# Replacements in a minibinder against chorismate mutase

Target, chorismate mutase from Pseudomonadota: MTRAIDNVQHCTTMQDVRRYIDALDDVLVPLLVQRTGYMTQAARIKQDPSQVRDEERIEAIVARVRASAALHGGAPDVMEAIYRSLMEHSIAHEHQEFARLRAPQGEQV

Starting minibinder: NPAIRRSERRLKALQESLAYAQKWLKRMEANGKPSYDQQELREIIAIAKKGIKEEKAELARLLAAQ

Co-folded model of the target and the binder:
Amino acid sequence: MTRAIDNVQHCTTMQDVRRYIDALDDVLVPLLVQRTGYMTQAARIKQDPSQVRDEERIEAIVARVRASAALHGGAPDVMEAIYRSLMEHSIAHEHQEFARLRAPQGEQV
Amino acid sequence: NPAIRRSERRLKALQESLAYAQKWLKRMEANGKPSYDQQELREIIAIAKKGIKEEKAELARLLAAQ
């Protein structure tokens, strides 16, 4: 019964709004960094680059985040848009990691 | 009544999210192989159905109190 939207504090100044947003971003960014780390894991495990983009997985993630947004009192359309952008960047990063992990020795950073 | 309108918006969002998940599950099942993603969609569908049931009960309560 605890919806994330119900944890939003009432603000009377833009300074308060920015402070709360900045605090949330301090939590979000490390989680997104960790998520990006799993793109390297996926790149290591996959057999070839054609496996990087998985349309069924993309749509399963969208379904999950839309439902989660609805359950938490948020806006599913907004969350879907954010996550589709996140996934496109994640797919691009995974392609880069796929190539990096299979580069000849001496090209690694 | 703002509480009723909020409840109606949440119900609509849950119903749309359910329909989205059902559409994709049906498409994935037509493509043949069971997968982790199909199982995830079934779980999402169950969660959304429970959320819809709970929200319908809340909306009924709000309407009766009006």

All structures and outcomes here were computed, and none was confirmed by experiment.

## Step 1: L14I, S17D and D37Y

With L14I, S17D and D37Y in place, the target was predicted to be engaged far worse than by the starting design, which remained the incumbent. Originally, binder Leu14 lay against target Ala70 and Leu71, binder Ser17 hydrogen-bonded to the backbone of target Arg66, and binder Asp37 formed a salt bridge with target Arg57. The variant could not be placed reliably, and no single replacement could be blamed.

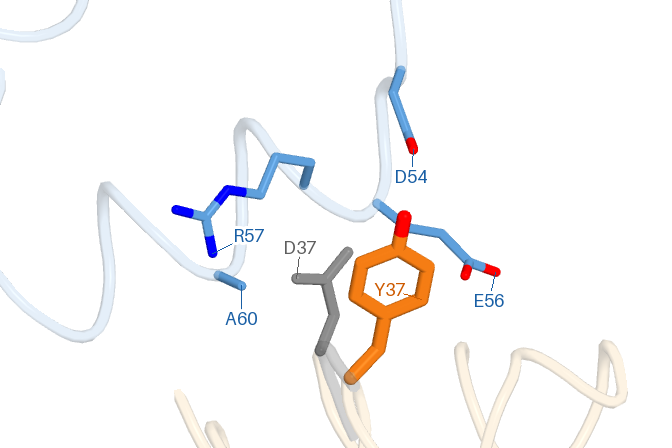
D37Y overlaid on the earlier pose near target Arg57 and Ala60, with the old side chain gray, the new one orange and target residues blue. Throughout, dashed lines are the polar contacts of just the one model drawn; the text goes by what most predictions agree on, which may be fewer bonds.

## Step 2: L14V

L14V was predicted to benefit binding and was carried forward. On the binder's first helix, valine covered target Ala70 and Leu71 as leucine had, while binder Glu55 gained a salt bridge with target Arg3. The shorter hydrophobic side chain may have fitted this patch more comfortably.

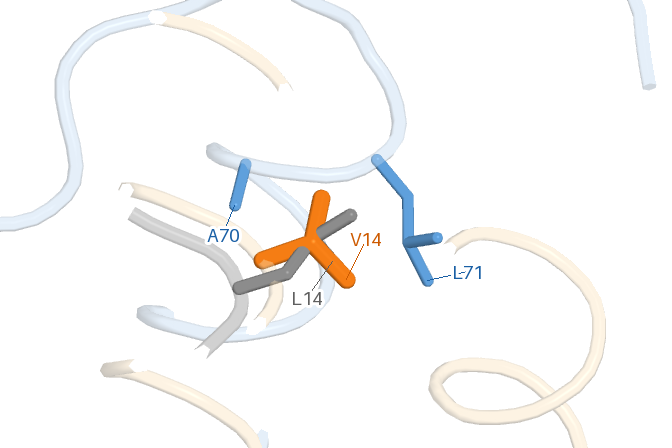
L14V beside target Ala70 and Leu71.

## Step 3: Y20F

Relative to the incumbent, Y20F seemed to strongly disfavor the modelled complex and was dropped. Binder Tyr20 had rested on target Val62, Ala63 and Arg66 and hydrogen-bonded to target Glu59 and Arg84. Phenylalanine lacks the hydroxyl, and no dependable pose emerged, suggesting that those bonds helped anchor this version of the binder.

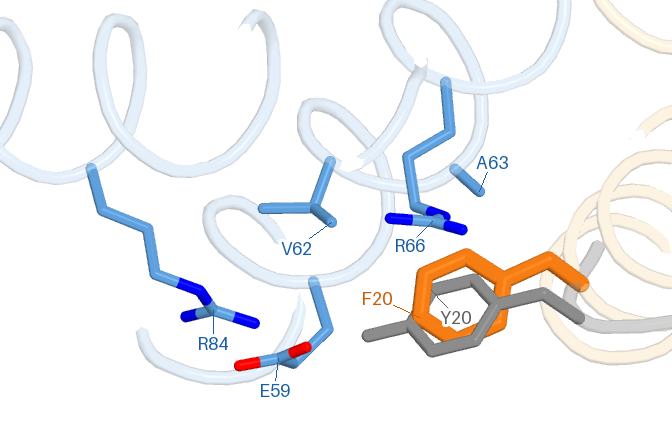
Y20F among target Glu59, Val62, Ala63, Arg66 and Arg84.

## Step 4: E8K

E8K was classed as roughly neutral for predicted affinity and was not kept. Neither side chain at this first-helix position touched the target consistently, which probably made the charge reversal harmless.

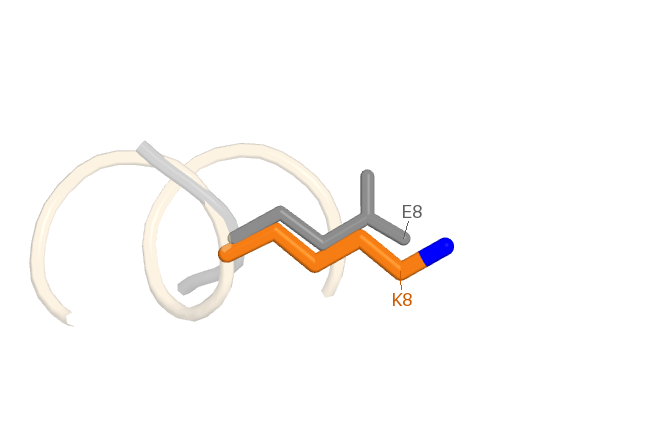
E8K, with no target residue near enough to draw.

## Step 5: M28N and A48M

With M28N and A48M, predicted engagement improved, and both joined the incumbent. Binder Asn28 stayed against target Glu56 but gave up methionine's contact with target Ala60. On the binder's second helix, Ala48 had only grazed target Leu71, whereas Met48 lay across target Ala67 and Leu71.

Among other shifts, binder Trp24 gained a hydrogen bond to the backbone of target Glu56. Fuller hydrophobic coverage was a plausible benefit, although neither replacement was tested alone.

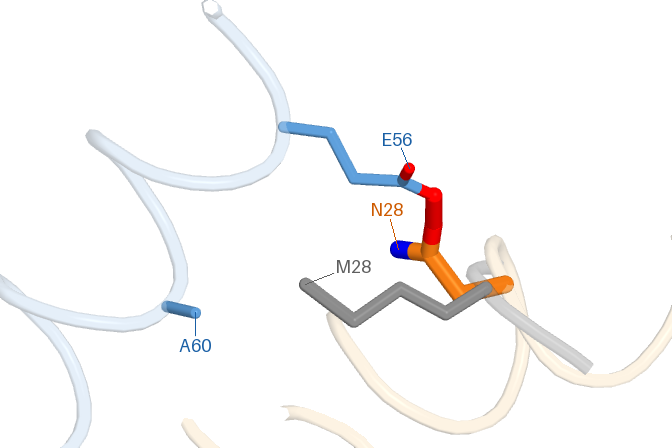
M28N beside target Glu56 and Ala60.

## Step 6: L41I

Applied to this binder, L41I was predicted to help binding and was retained. On the second helix, isoleucine kept leucine's contacts with target Ala60 and Arg64 but no longer reached target Ala63. The contacts alone did not explain the gain.

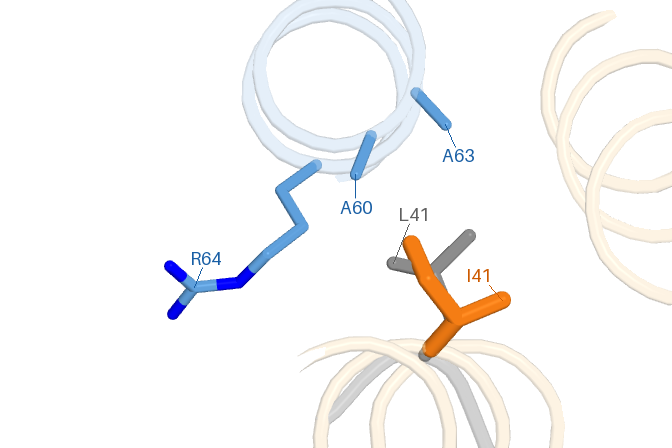
L41I near target Ala60, Ala63 and Arg64.

## Step 7: R10N

R10N seemed to leave computed complex formation about the same, so the incumbent stood. Binder Arg10 had leaned on target Arg3 despite their shared positive charge, while asparagine only brushed target Arg3 and Gly73. Relief from repulsion may have offset the lost packing.

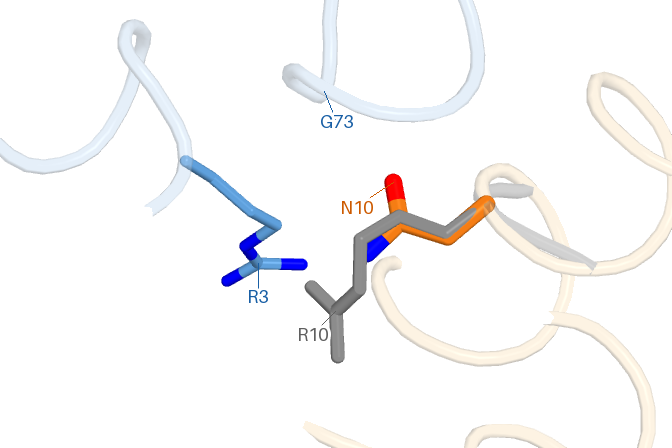
R10N near target Arg3 and Gly73.

## Step 8: R6K, R10N and Y20F

Together, R6K, R10N and Y20F counted as about neutral for predicted affinity and were not adopted. Binder Lys6, unlike the arginine before it, formed a salt bridge with target Asp6, though close to the like charge of target Arg3. That arginine paired with binder Glu55 and was only grazed by binder Asn10.

Binder Phe20 kept the ring's packing without the hydrogen bonds. The hydroxyl that mattered in step 3 was thus dispensable here, perhaps because earlier or accompanying replacements supported the interface.

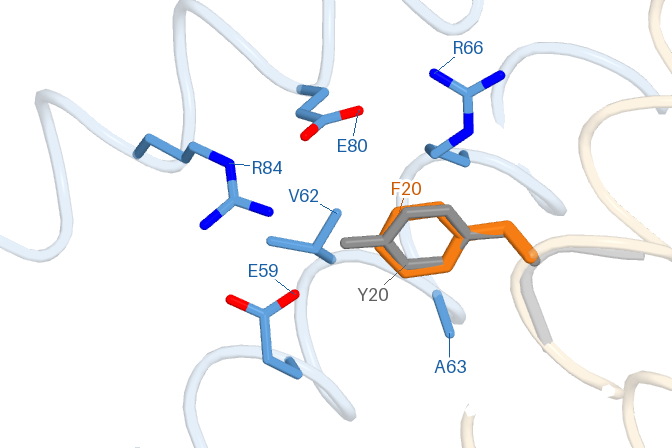
Y20F among target Glu59, Val62, Ala63, Arg66, Glu80 and Arg84.

## Step 9: R6K, G32K and P34T

With R6K, G32K and P34T, the target was predicted to be engaged better, giving a new incumbent. None of the original residues had made lasting target contact, nor did binder Lys6 or Lys32 now. Thr34, in the binder's loop with Lys32, just skimmed target Glu56. These contacts left the improvement unexplained.

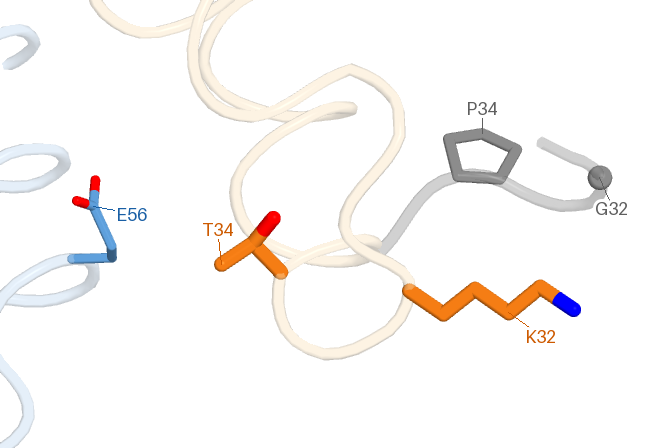
P34T and G32K with target Glu56, the old binder overlaid on the new pose.

## Step 10: R10E, R27H and I47Q

R10E, R27H and I47Q were predicted to be highly detrimental to binding and were discarded. Binder Glu10 turned the repulsion with target Arg3 into a salt bridge. However, binder His27 lost arginine's salt bridge to target Glu56, and binder Gln47 scarcely reached target Leu71, where isoleucine had packed. Binder Trp24 and Asn28 also lost hydrogen bonds to target Glu56. These losses apparently outweighed the new charge pair.

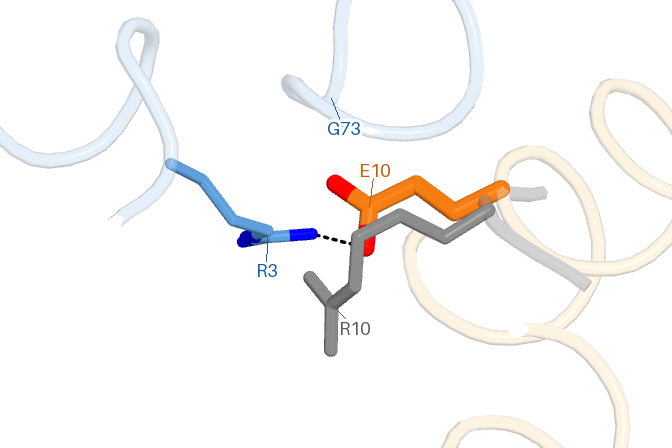
R10E near target Arg3 and Gly73.

## Step 11: R5S, Q39A and M48L

Relative to the incumbent, R5S, Q39A and M48L seemed to disfavor the predicted complex and were set aside. Binder positions 5 and 39 made no persistent target contact before or after. Binder Leu48 still met target Ala67 and Leu71, but binder Glu40 and Ile41 stopped packing against target Arg64. Branched leucine might have shifted the second helix, though its effect was not isolated.

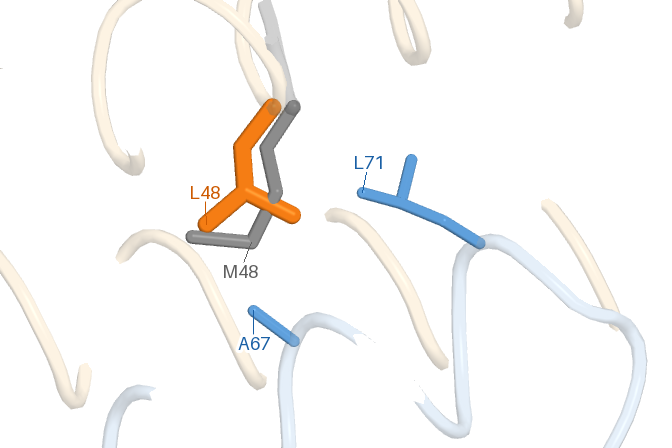
M48L beside target Ala67 and Leu71.

## Step 12: V14F

V14F was computed to be affinity-reducing, so valine stayed. The ring still contacted target Ala70 and Leu71, but binder Glu40 lost its salt bridge with target Arg64. Binder Glu16 gained one with target Arg66 while nearing the like-charged target Asp77. The extra bulk probably altered how the binder sat, consistent with valine outperforming leucine earlier.

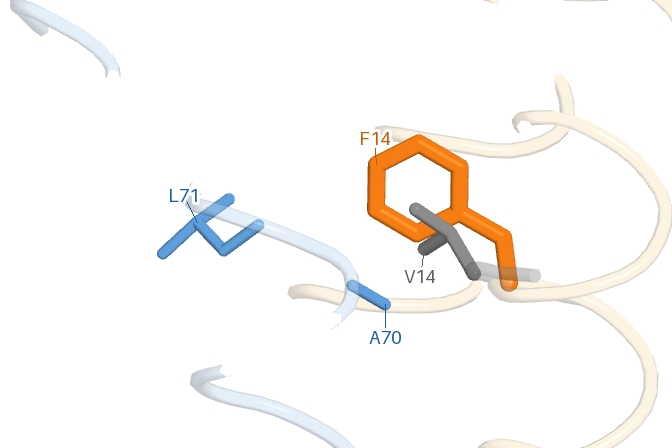
V14F beside target Ala70 and Leu71.

## Step 13: N28G, D37Y and I44A

With N28G, D37Y and I44A, modelled engagement was far worse, and the incumbent held. No reliable pose was found. The replacements removed side chains that had supplied, respectively, a hydrogen bond to target Glu56, a salt bridge to target Arg57 and packing against target Ala67. D37Y had also featured in step 1, making it suspect, but it was never tried alone.

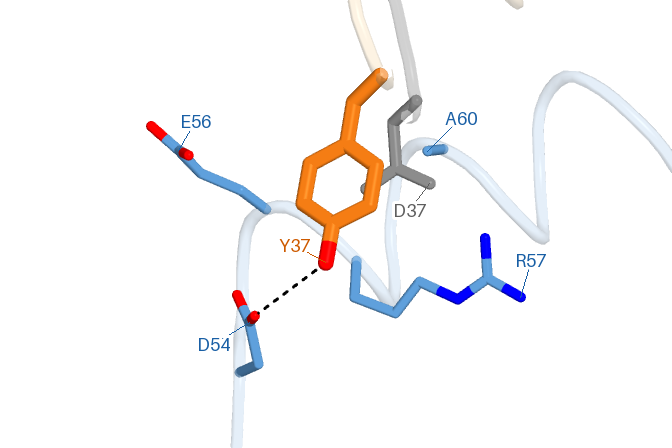
D37Y near target Asp54, Glu56, Arg57 and Ala60.

## Step 14: V14L and W24S

V14L with W24S was predicted to harm binding severely and was rejected. Binder Trp24 had hydrogen-bonded to target Glu56 and covered target Glu59 and Ala60, a reach that serine could hardly match. The variant had no trustworthy pose. Since binder Leu14 had sat on target Ala70 and Leu71 in the starting design, losing tryptophan seemed the likelier main cause.

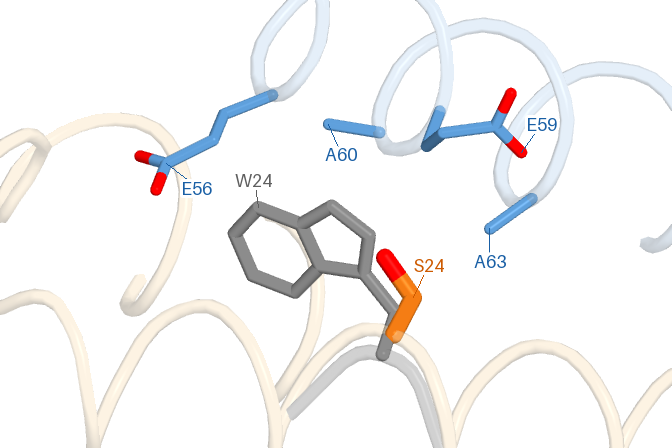
W24S near target Glu56, Glu59, Ala60 and Ala63.

## Step 15: I47V

I47V left predicted complex formation essentially unaffected and was not carried forward. Valine, like isoleucine, rested against target Leu71, so a slightly smaller hydrophobic side chain apparently sufficed at this second-helix position.

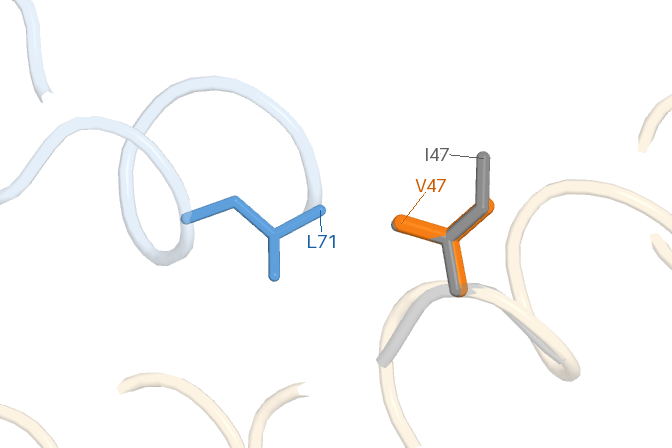
I47V beside target Leu71.

## Step 16: R10S, R27M and M48W

The combination of R10S, R27M and M48W sharply reduced predicted affinity and was dropped. The old side chains had met target Arg3, Glu56 and the Ala67–Leu71 patch, respectively, and the variant could not be positioned with confidence. Losing the salt bridge of binder Arg27 and crowding the patch with tryptophan were both possible causes.

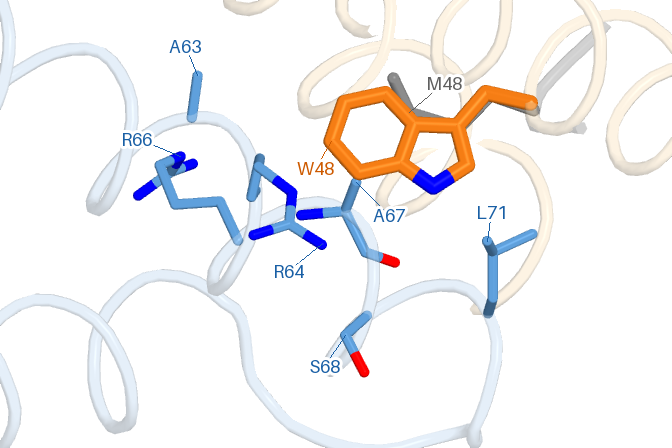
M48W overlaid on the earlier pose near target Arg64, Ala67 and Leu71.

## Step 17: R27Y

With R27Y in place, the target was predicted to be engaged far worse, and the incumbent remained. Tyrosine could not reproduce the salt bridge from the binder's first helix to target Glu56, and no convincing pose emerged. Every variant replacing binder Arg27 fared much worse, suggesting that its positive charge mattered.

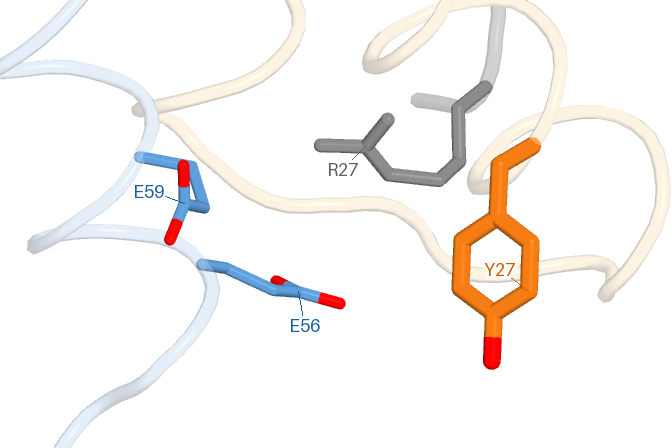
R27Y near target Glu56 and Glu59.

## The design with R6K, L14V, M28N, G32K, P34T, L41I and A48M

The incumbent from step 9 was the best overall, with a confidently modelled interface and far better predicted binding than the start.

Final sequence: NPAIRKSERRLKAVQESLAYAQKWLKRNEANKKTSYDQQEIREIIAIMKKGIKEEKAELARLLAAQ

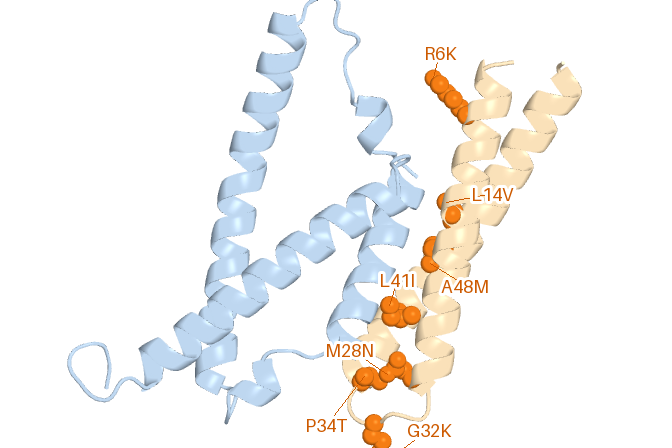
The final complex, with the target pale blue, the binder pale orange and side chains that differ from the start as orange spheres.

## What the predictions favored

On the binder's first helix, the predictions favored positive Arg27 and hydrogen-bonding Trp24 and Asn28 around target Glu56. An aromatic ring at binder position 20 covered target Val62, Ala63 and Arg66, with tyrosine the safer choice. The hydrophobic patch of target Ala67, Ala70 and Leu71 suited the binder's compact Val14, flexible Met48 and either isoleucine or valine at position 47.

The favored design also placed binder Ile41 against target Ala60 and Arg64. It retained binder Ser17 at the backbone of target Arg66, and the acidic binder residues Asp37 and Glu40 opposite target Arg57 and Arg64, though these polar contacts were not tested individually.

The predictions argued against bulk at binder position 14, against losing the charge at 27 and, less directly, against shrinking 24 or putting tyrosine at 37. Easing the repulsion at binder position 10 brought no computed gain in any variant tried.